Side-chain changes in a nanobody against a Halobacteriales antitoxin

The starting design was a 119-residue nanobody, modelled with all three complementarity-determining regions (CDRs) against helices and an adjoining loop of its target, the antitoxin component of a toxin-antitoxin system from unclassified Halobacteriales. All structures and outcomes described here were computed, and none was measured in an experiment.

Target sequence: MDEEPAAEVETARTALADARLLLDHGGSTEGVVNRLYYACFHAARAALYSRGEQPRSHGGVRTQFGQVVVLAGDAPREHGKLLRDLSDYRSVAEYASRTPAVDTRPLLADAEQFVDHAVSLVE

Starting design: QVQLVESGGGLVQAGGSLRLSCAASGYTFEEYAMGWYRQAPGKERELVAGISSGGLFTYYADSVKGRFTISRDNAKNTVYLQMNSLKPEDTAVYYCAAPEYPDSPDGYWGQGTQVTVSS

Modelled complex:
């Protein structure tokens, strides 16, 4: 595994572990969603880096993951939607100062599956 | 303000060719994957072709493989669809887009350009 994808995988795993810690210890929905978004974001960017793509923006990562990974058949279409949904939940919490209307335990499970799958594409 | 403006549509006989262009502005075009979608009357919108930000990865629907070619010029903020060997079934409104994920209604979308292929 090259250095750039490996750093993204490590960052993704750390964010996922932080999300779980927040959820298990009464952390805010906003905090959990933030960590889940960045877990999936960095895992998706790791997969893109391993394919020679280096998007720098959030929109770049989302559209490129769809085009380079999902449309190639390497990830399910549900993973593209999950990354978009997490981006929305993060935006509601961060910019609208409101709690996203989402159940965070199932969302954590979905993000864990996303991260595990995206990381498997790097290795 | 993000804008995607399609051009190059029109009426063409079966077997003919058209080249669609999409001029993009208001965002960092070179960072985004782009696609062409089409919608015929009474049908769902479908992905026709996609291209990665640097142009290295392309996608084509089975119905257009070998006939259509997507390309982009990042210096001109433009994405293209070269359509050859056109069939009446290709008649649709064609949209340039940067959807949030494949077939998403969200993201950046153009207003569309009509392509009509006559027998």
């Amino acid at each position: 595994m090259d250095e750039e994808p490996a750093a993204e995988v490590e960052t993704a795993r750390t964010a996922l572990a932080d999300a779980r810690l927040l959820l298990d210890h009464g952390g805010s929905t906003e905090g959990v969603v933030n960590r889940l978004y960045y877990a999936c974001f960095h895992a998706a960017r790791a997969a893109l880096y391993s394919r020679g793509e280096q998007p720098r923006s959030h929109g770049g990562v989302r559209t490129q993951f769809g085009q380079v990974v999902v449309l190639a058949g390497d990830a399910p279409r549900e993973h593209g939607k999950l990354l978009r949904d997490l981006s929305d939940y993060r935006s509601v919490a961060e910019y609208a100062s409101r709690t996203p209307a989402v159940d965070t335990r199932p969302l954590l499970a979905d993000a864990e599956q996303f991260v595990d799958h995206a990381v498997s594409l790097v290795e | 303000q993000v804008q995607l403006v399609e051009s190059g549509g029109g009426l063409v006989q079966a077997g003919g060719s058209l080249r669609l262009s999409c001029a993009a502005s208001g965002y960092t075009f070179e960072e985004y994957a782009m696609g062409w979608y089409r919608q015929a009357p009474g049908k769902e919108r479908e992905l026709v072709a996609g291209i990665s930000s640097g142009g290295l990865f392309t996608y084509y629907a089975d119905s257009v493989k070998g006939r259509f070619t997507i390309s982009r010029d990042n210096a001109k903020n433009t994405v293209y669809l070269q359509m050859n060997s056109l069939k009446p079934e290709d008649t649709a409104v064609y949209y340039c887009a940067a959807p949030e994920y494949p077939d998403s209604p969200d993201g950046y979308w153009g207003q569309g350009t009509q392509v009509t292929v006559s027998s």

Residues are numbered sequentially along each chain, not by an antibody scheme. CDR1 lay against the target from Arg56 to Gln67, while CDR2 met target Glu53, Gln64, Gln67, Val68 and Leu71. CDR3 covered a neighbouring helical surface, where its acidic residues paired with target Arg62, Arg77 and Arg84. Each variant was made from, and compared with, the best design so far, called the working design.

Tyr59Met in CDR2 was expected to lower affinity for the target sharply. The tyrosine had rested against target Leu71, whereas the methionine variant could not be placed reliably on the target. Methionine is ordinarily a reasonable partner for leucine, so this contact did not explain the size of the loss.

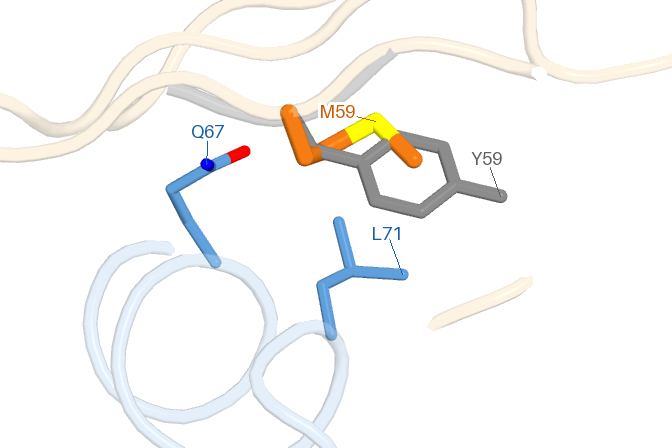
Tyr59Met overlaid on the earlier pose near target Gln67 and Leu71, with the old side chain gray, the new one orange and target residues blue. Each close-up shows one of several predicted models, with close polar atoms joined by dashes; only those that persist from model to model count as bonds in the text.

With Ala33Lys in CDR1 and Asp106Glu in CDR3, predicted affinity was far lower. Ala33 had nestled against target Thr63, Gln64 and Gln67, hydrogen bonding to Thr63 through its backbone, and Asp106 had formed a salt bridge with target Arg84. No dependable complex emerged. A long lysine probably crowded the alanine's site, although the two changes were not separated.

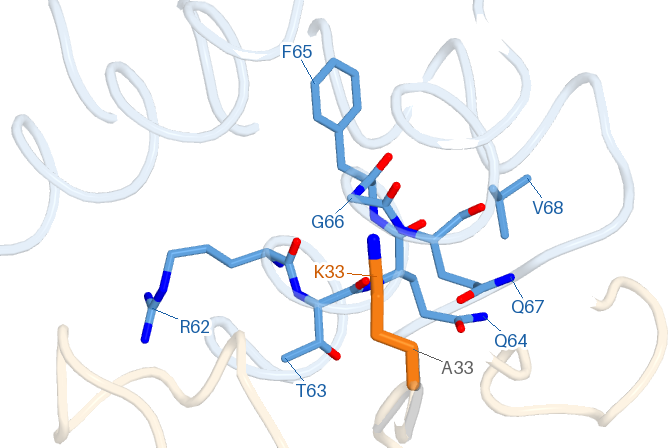
Ala33Lys overlaid on the earlier pose, with target residues Arg62 through Val68.

Combining Ala33Lys with Glu100Tyr in CDR3 rendered the binder much less potent in the prediction, with no well-defined binding position. Glu100 had paired with target Arg62 and leaned on target Arg84, and a neutral tyrosine could not supply that charge. The shared lysine was a plausible cause of both this loss and the previous one, but it was not tested alone.

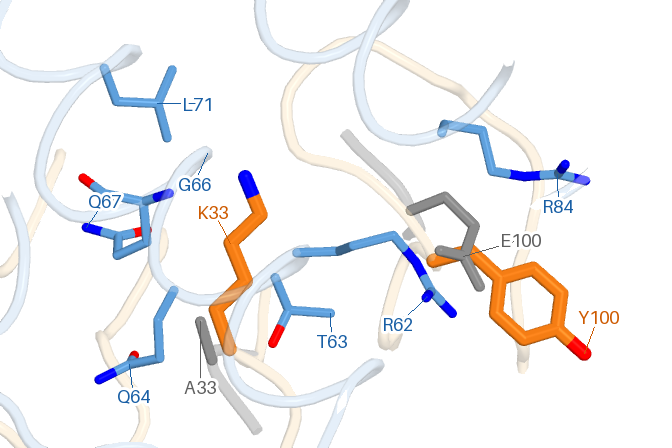
Ala33Lys and Glu100Tyr on the earlier pose, with target residues including Arg62, Thr63, Gln67 and Arg84.

Modelled binding deteriorated severely after Gly50Glu and Gly54His in CDR2. The glycines had only grazed target Gln67 and Glu53, respectively, and the variant's placement was uncertain. Such light contacts did not account for the result; either glycine may have mattered for its small size or backbone freedom.

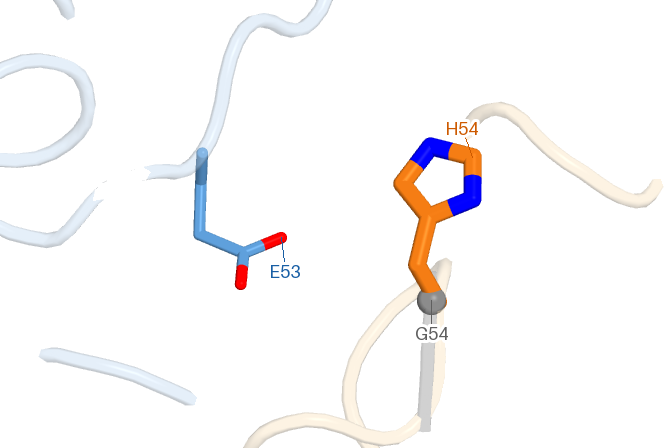
Gly54His overlaid on the earlier pose beside target Glu53.

Tyr101Asn with Pro102Thr in CDR3 was expected to reduce affinity greatly. Tyr101 had lain across target Gly80, Lys81 and Arg84, and Pro102 against target Gly66, Val70 and Leu71. The variant gave no trustworthy interface. Exchanging both rings for small polar groups probably sacrificed nonpolar packing and may have loosened the loop.

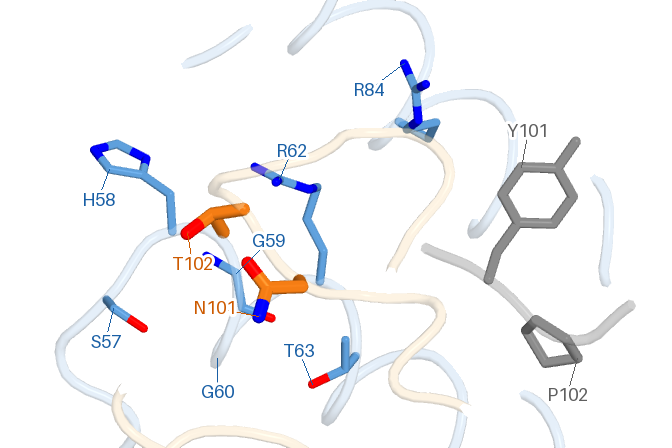
Tyr101Asn and Pro102Thr on the earlier pose, with target residues including Gly59, Arg62, Thr63 and Arg84.

Once Glu31Asp in CDR1 and Glu100Leu in CDR3 were in the sequence, computed affinity was much lower, and the binding mode was unresolved. Glu31 had held target Arg56 through packing, a salt bridge and a hydrogen bond to its backbone. Aspartate kept that charge on a shorter side chain, whereas leucine removed the charge facing target Arg62. This pair alone could not show which mattered.

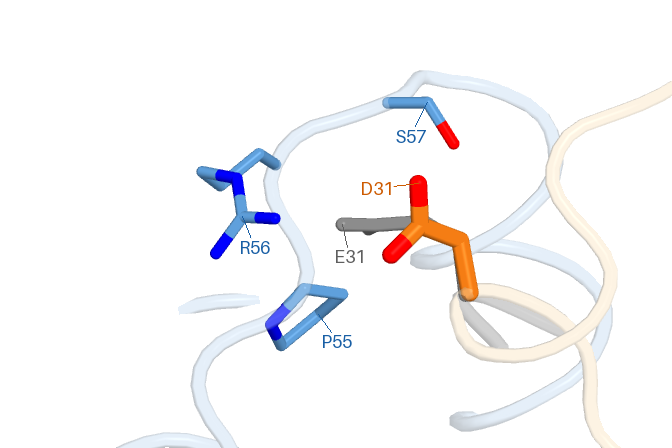
Glu31Asp overlaid on the earlier pose near target Pro55, Arg56 and Ser57.

Ile51Thr and Ser52Asn in CDR2 made the nanobody a less potent binder, as modelled. Thr51 retained the backbone hydrogen bond to target Gln67. Ser52 had brushed target Glu53, Gln64, Gln67 and Val68, while Asn52 pressed against Glu53 and hydrogen bonded to it. Binder Phe57 gained contact with target Ala72 but lost it with Glu53, and binder Ser53 stopped packing against target Gln64. The new hydrogen bond apparently did not repay the disturbance to its neighbours.

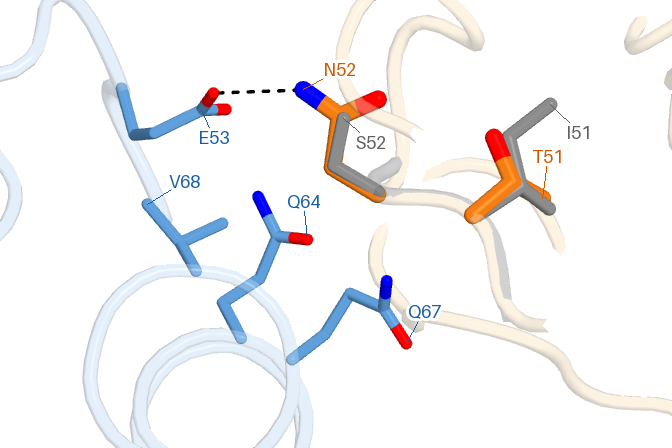
Ile51Thr and Ser52Asn with target Glu53, Gln64, Gln67 and Val68.

Predicted binding worsened drastically after Ser53Arg in CDR2 and Asp103Ala in CDR3. Ser53 had hydrogen bonded to target Gln64 through both backbone and side chain, and Asp103 had made a salt bridge with target Arg77. No convincing arrangement remained. Crowding by the arginine, loss of the charge pair, or both could have been responsible.

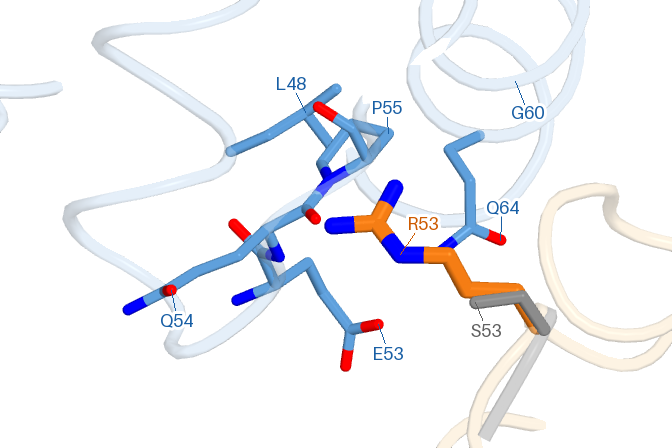
Ser53Arg on the earlier pose, with target residues including Glu53, Pro55, Gly60 and Gln64.

Glu100Leu alone was expected to weaken affinity substantially, and it left the binder without a reliable position. Leucine offered similar bulk but no carboxylate for target Arg62, suggesting that this site between target Arg62 and Arg84 needed an acid. That reading also fitted the tyrosine variant, and the leucine was sufficient to explain the loss when paired with Glu31Asp.

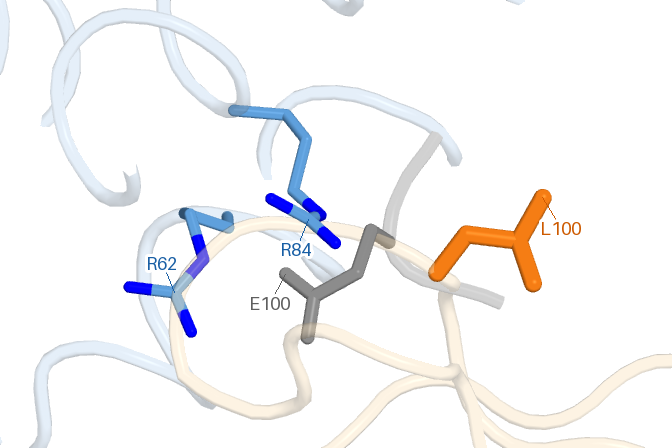
Glu100Leu overlaid on the earlier pose with target Arg62 and Arg84.

With Glu31Asp and Asp106Tyr in place, predicted affinity was far lower. These changes shortened the acid facing target Arg56 and replaced the one paired with target Arg84 by a bulky neutral ring. The complex was too uncertain to inspect, but removing a charge from this arginine-rich interface was a plausible cost.

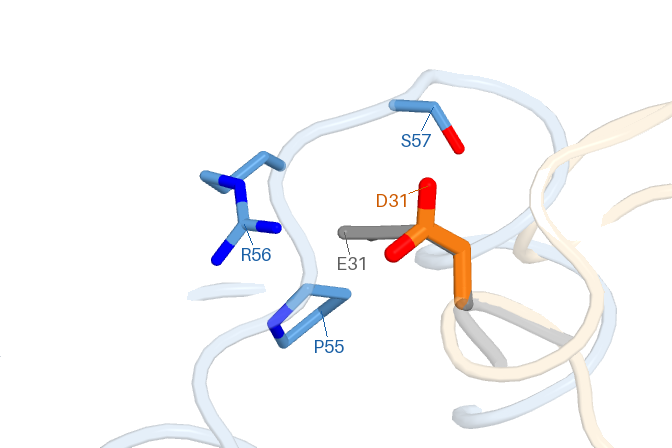
Glu31Asp superimposed on the earlier pose beside target Pro55, Arg56 and Ser57.

Tyr59Glu left the binder's predicted potency about the same, and the change was not kept. Glu59 still lay against target Leu71, and the backbone of binder Gly50 gained a hydrogen bond to target Gln67. An aromatic ring therefore seemed dispensable at this position, although the contacts did not reveal why glutamate was tolerated and methionine was not.

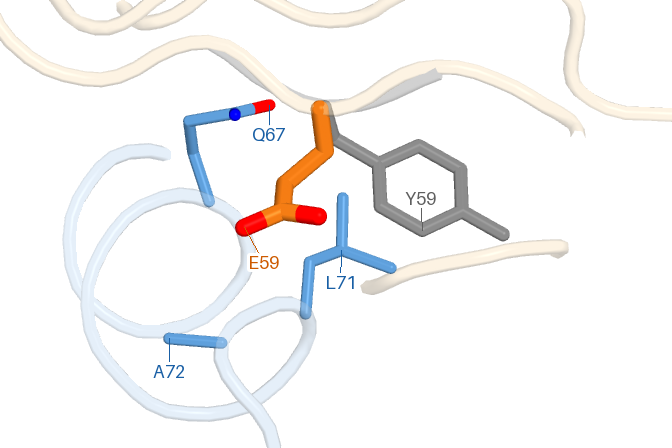
Tyr59Glu with target Gln67, Leu71 and Ala72.

Computed binding deteriorated steeply after Glu31Trp and Gly50Ser, with no credible placement on the target. Tryptophan put a large uncharged ring where glutamate had engaged target Arg56, and serine added a side chain where glycine had skimmed target Gln67. Either could have interfered; both replacements of binder Gly50 had fared badly, but each came with another change.

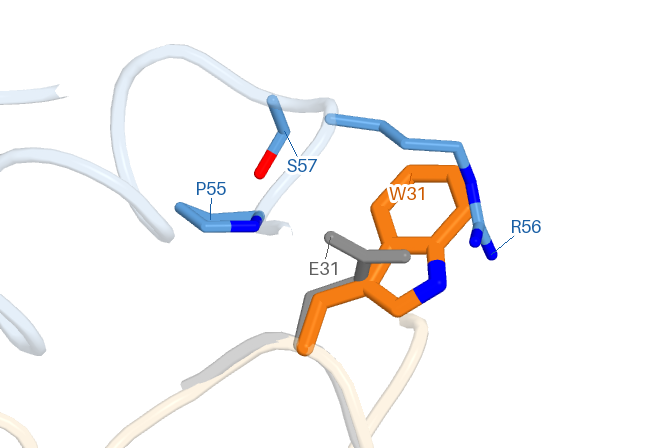
Glu31Trp overlaid on the earlier pose near target Pro55, Arg56 and Ser57.

Glu31Asp by itself was expected to raise affinity, and this variant became the working design. Asp31 gave up the salt bridge to target Arg56 but still packed against that residue and hydrogen bonded to its backbone. It also contacted target Pro55 and hydrogen bonded to both the backbone and side chain of target Ser57. The shorter acid appeared to fit this loop more closely. Its benefit here pointed to Glu100Leu and Asp106Tyr as the likely liabilities in the earlier pairs.

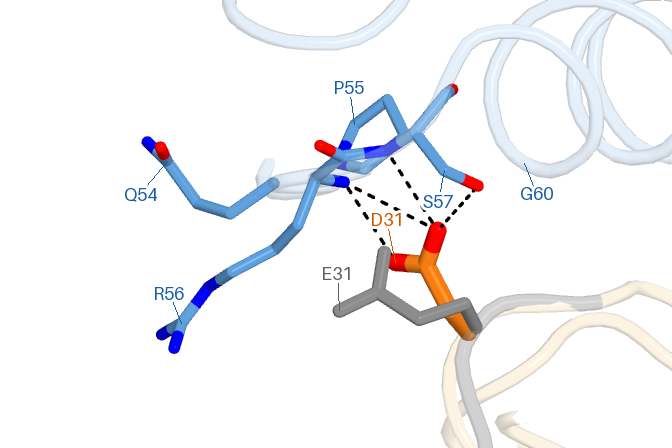
Glu31Asp with target Gln54, Pro55, Arg56, Ser57 and Gly60.

Once Ile51Gln and Phe57Tyr were added in CDR2, predicted affinity was higher, and both joined Asp31 in the working design. Gln51 made the same backbone hydrogen bond to target Gln67 as isoleucine had. Tyr57 preserved the ring's contacts with target Glu53 and Val68, while also packing against target Arg51 and hydrogen bonding to its backbone. The added hydroxyl offered the most visible explanation, but a contribution from Gln51 could not be excluded.

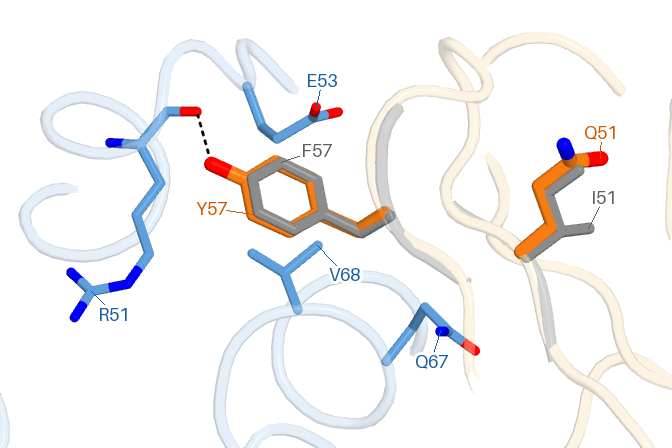
Ile51Gln and Phe57Tyr with target Arg51, Glu53, Gln67 and Val68.

Ser104His in CDR3 was predicted to render the binder far less potent. The serine had made no consistent contact, whereas histidine lay against target Arg84. Elsewhere, the working design's backbone hydrogen bond from binder Gly50 to target Gln67 disappeared, as did the packing of binder Tyr57 against target Arg51. The larger side chain may have shifted the nanobody enough to loosen CDR2.

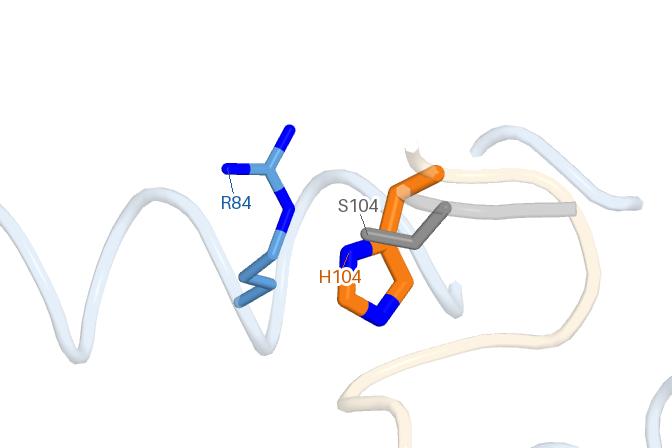
Ser104His beside target Arg84.

Modelled binding declined greatly after Thr58Leu in CDR2 and Pro102Arg in CDR3, and no reliable complex was obtained. Thr58 had only marginal contact with target Gln67, while Pro102 had occupied the nonpolar patch of target Gly66, Val70 and Leu71. A long, charged arginine seemed poorly suited to that patch, though its effect was not isolated.

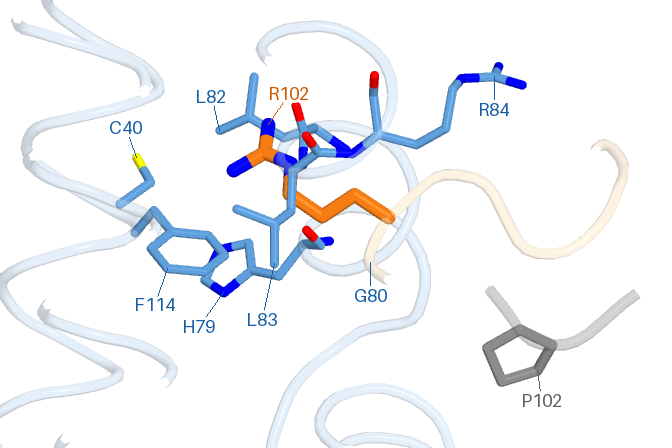
Pro102Arg on the earlier pose, with target residues including His79, Gly80, Leu83 and Arg84.

Tyr32Ile in CDR1 with Thr58Glu in CDR2 was expected to lower affinity by a wide margin. Ile32 still touched target Gly59 and Thr63, as the tyrosine had, and Glu58 lost the threonine's faint contact with target Gln67. These small differences did not explain the outcome, although a branched side chain might cover the helix less well than a flat ring.

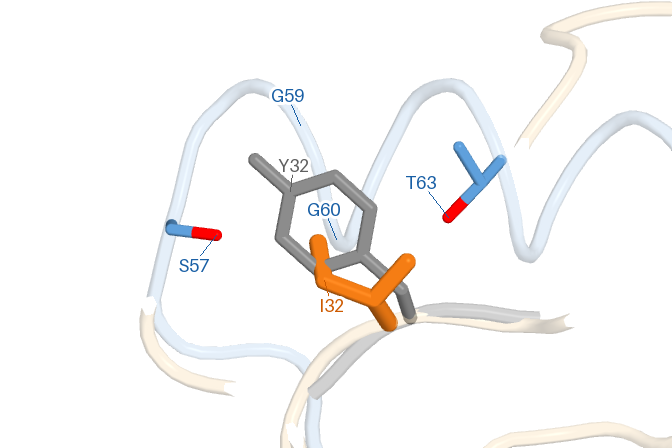
Tyr32Ile with target Ser57, Gly59, Gly60 and Thr63.

The best design overall carried Glu31Asp, Ile51Gln and Phe57Tyr and was predicted to bind far better than the starting design. In its confidently modelled interface, binder Glu30 supplied a salt bridge to target Arg56, so that arginine still had an acidic partner.

Final design: QVQLVESGGGLVQAGGSLRLSCAASGYTFEDYAMGWYRQAPGKERELVAGQSSGGLYTYYADSVKGRFTISRDNAKNTVYLQMNSLKPEDTAVYYCAAPEYPDSPDGYWGQGTQVTVSS

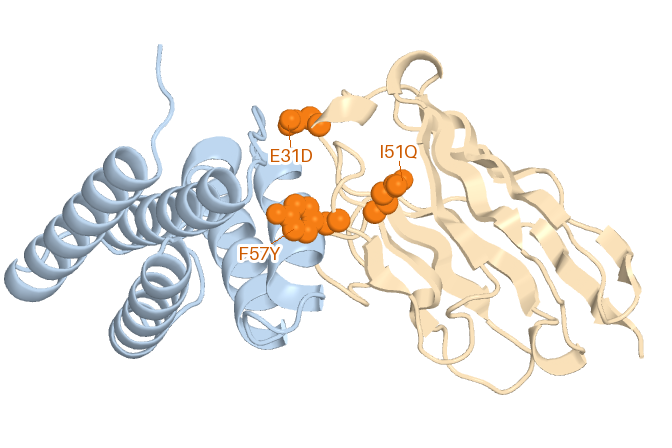
The whole final complex, with the target pale blue, the binder pale orange and the side chains changed by Glu31Asp, Ile51Gln and Phe57Tyr as orange spheres.

Taken together, the predictions favored a binder that met this target's arginines with acids: binder Glu30, Glu100, Asp103 and Asp106 against target Arg56, Arg62, Arg77 and Arg84, respectively, with the clearest evidence for Glu100. They favored a short aspartate at binder position 31 to hydrogen bond with the target loop, and binder Tyr57, introduced alongside Gln51, to combine ring packing with a hydrogen bond. The preferred designs also kept the rings of binder Tyr32, Tyr101 and Pro102 against the helices and small residues at binder positions 33, 50 and 52 to 54, although that evidence came from paired changes. Binder position 59 accepted tyrosine or glutamate but not methionine. The predictions disfavored neutralizing the CDR3 acids, enlarging the small residues facing target Gln64 and Gln67, and adding a contact, as binder His104 did, at the expense of existing ones.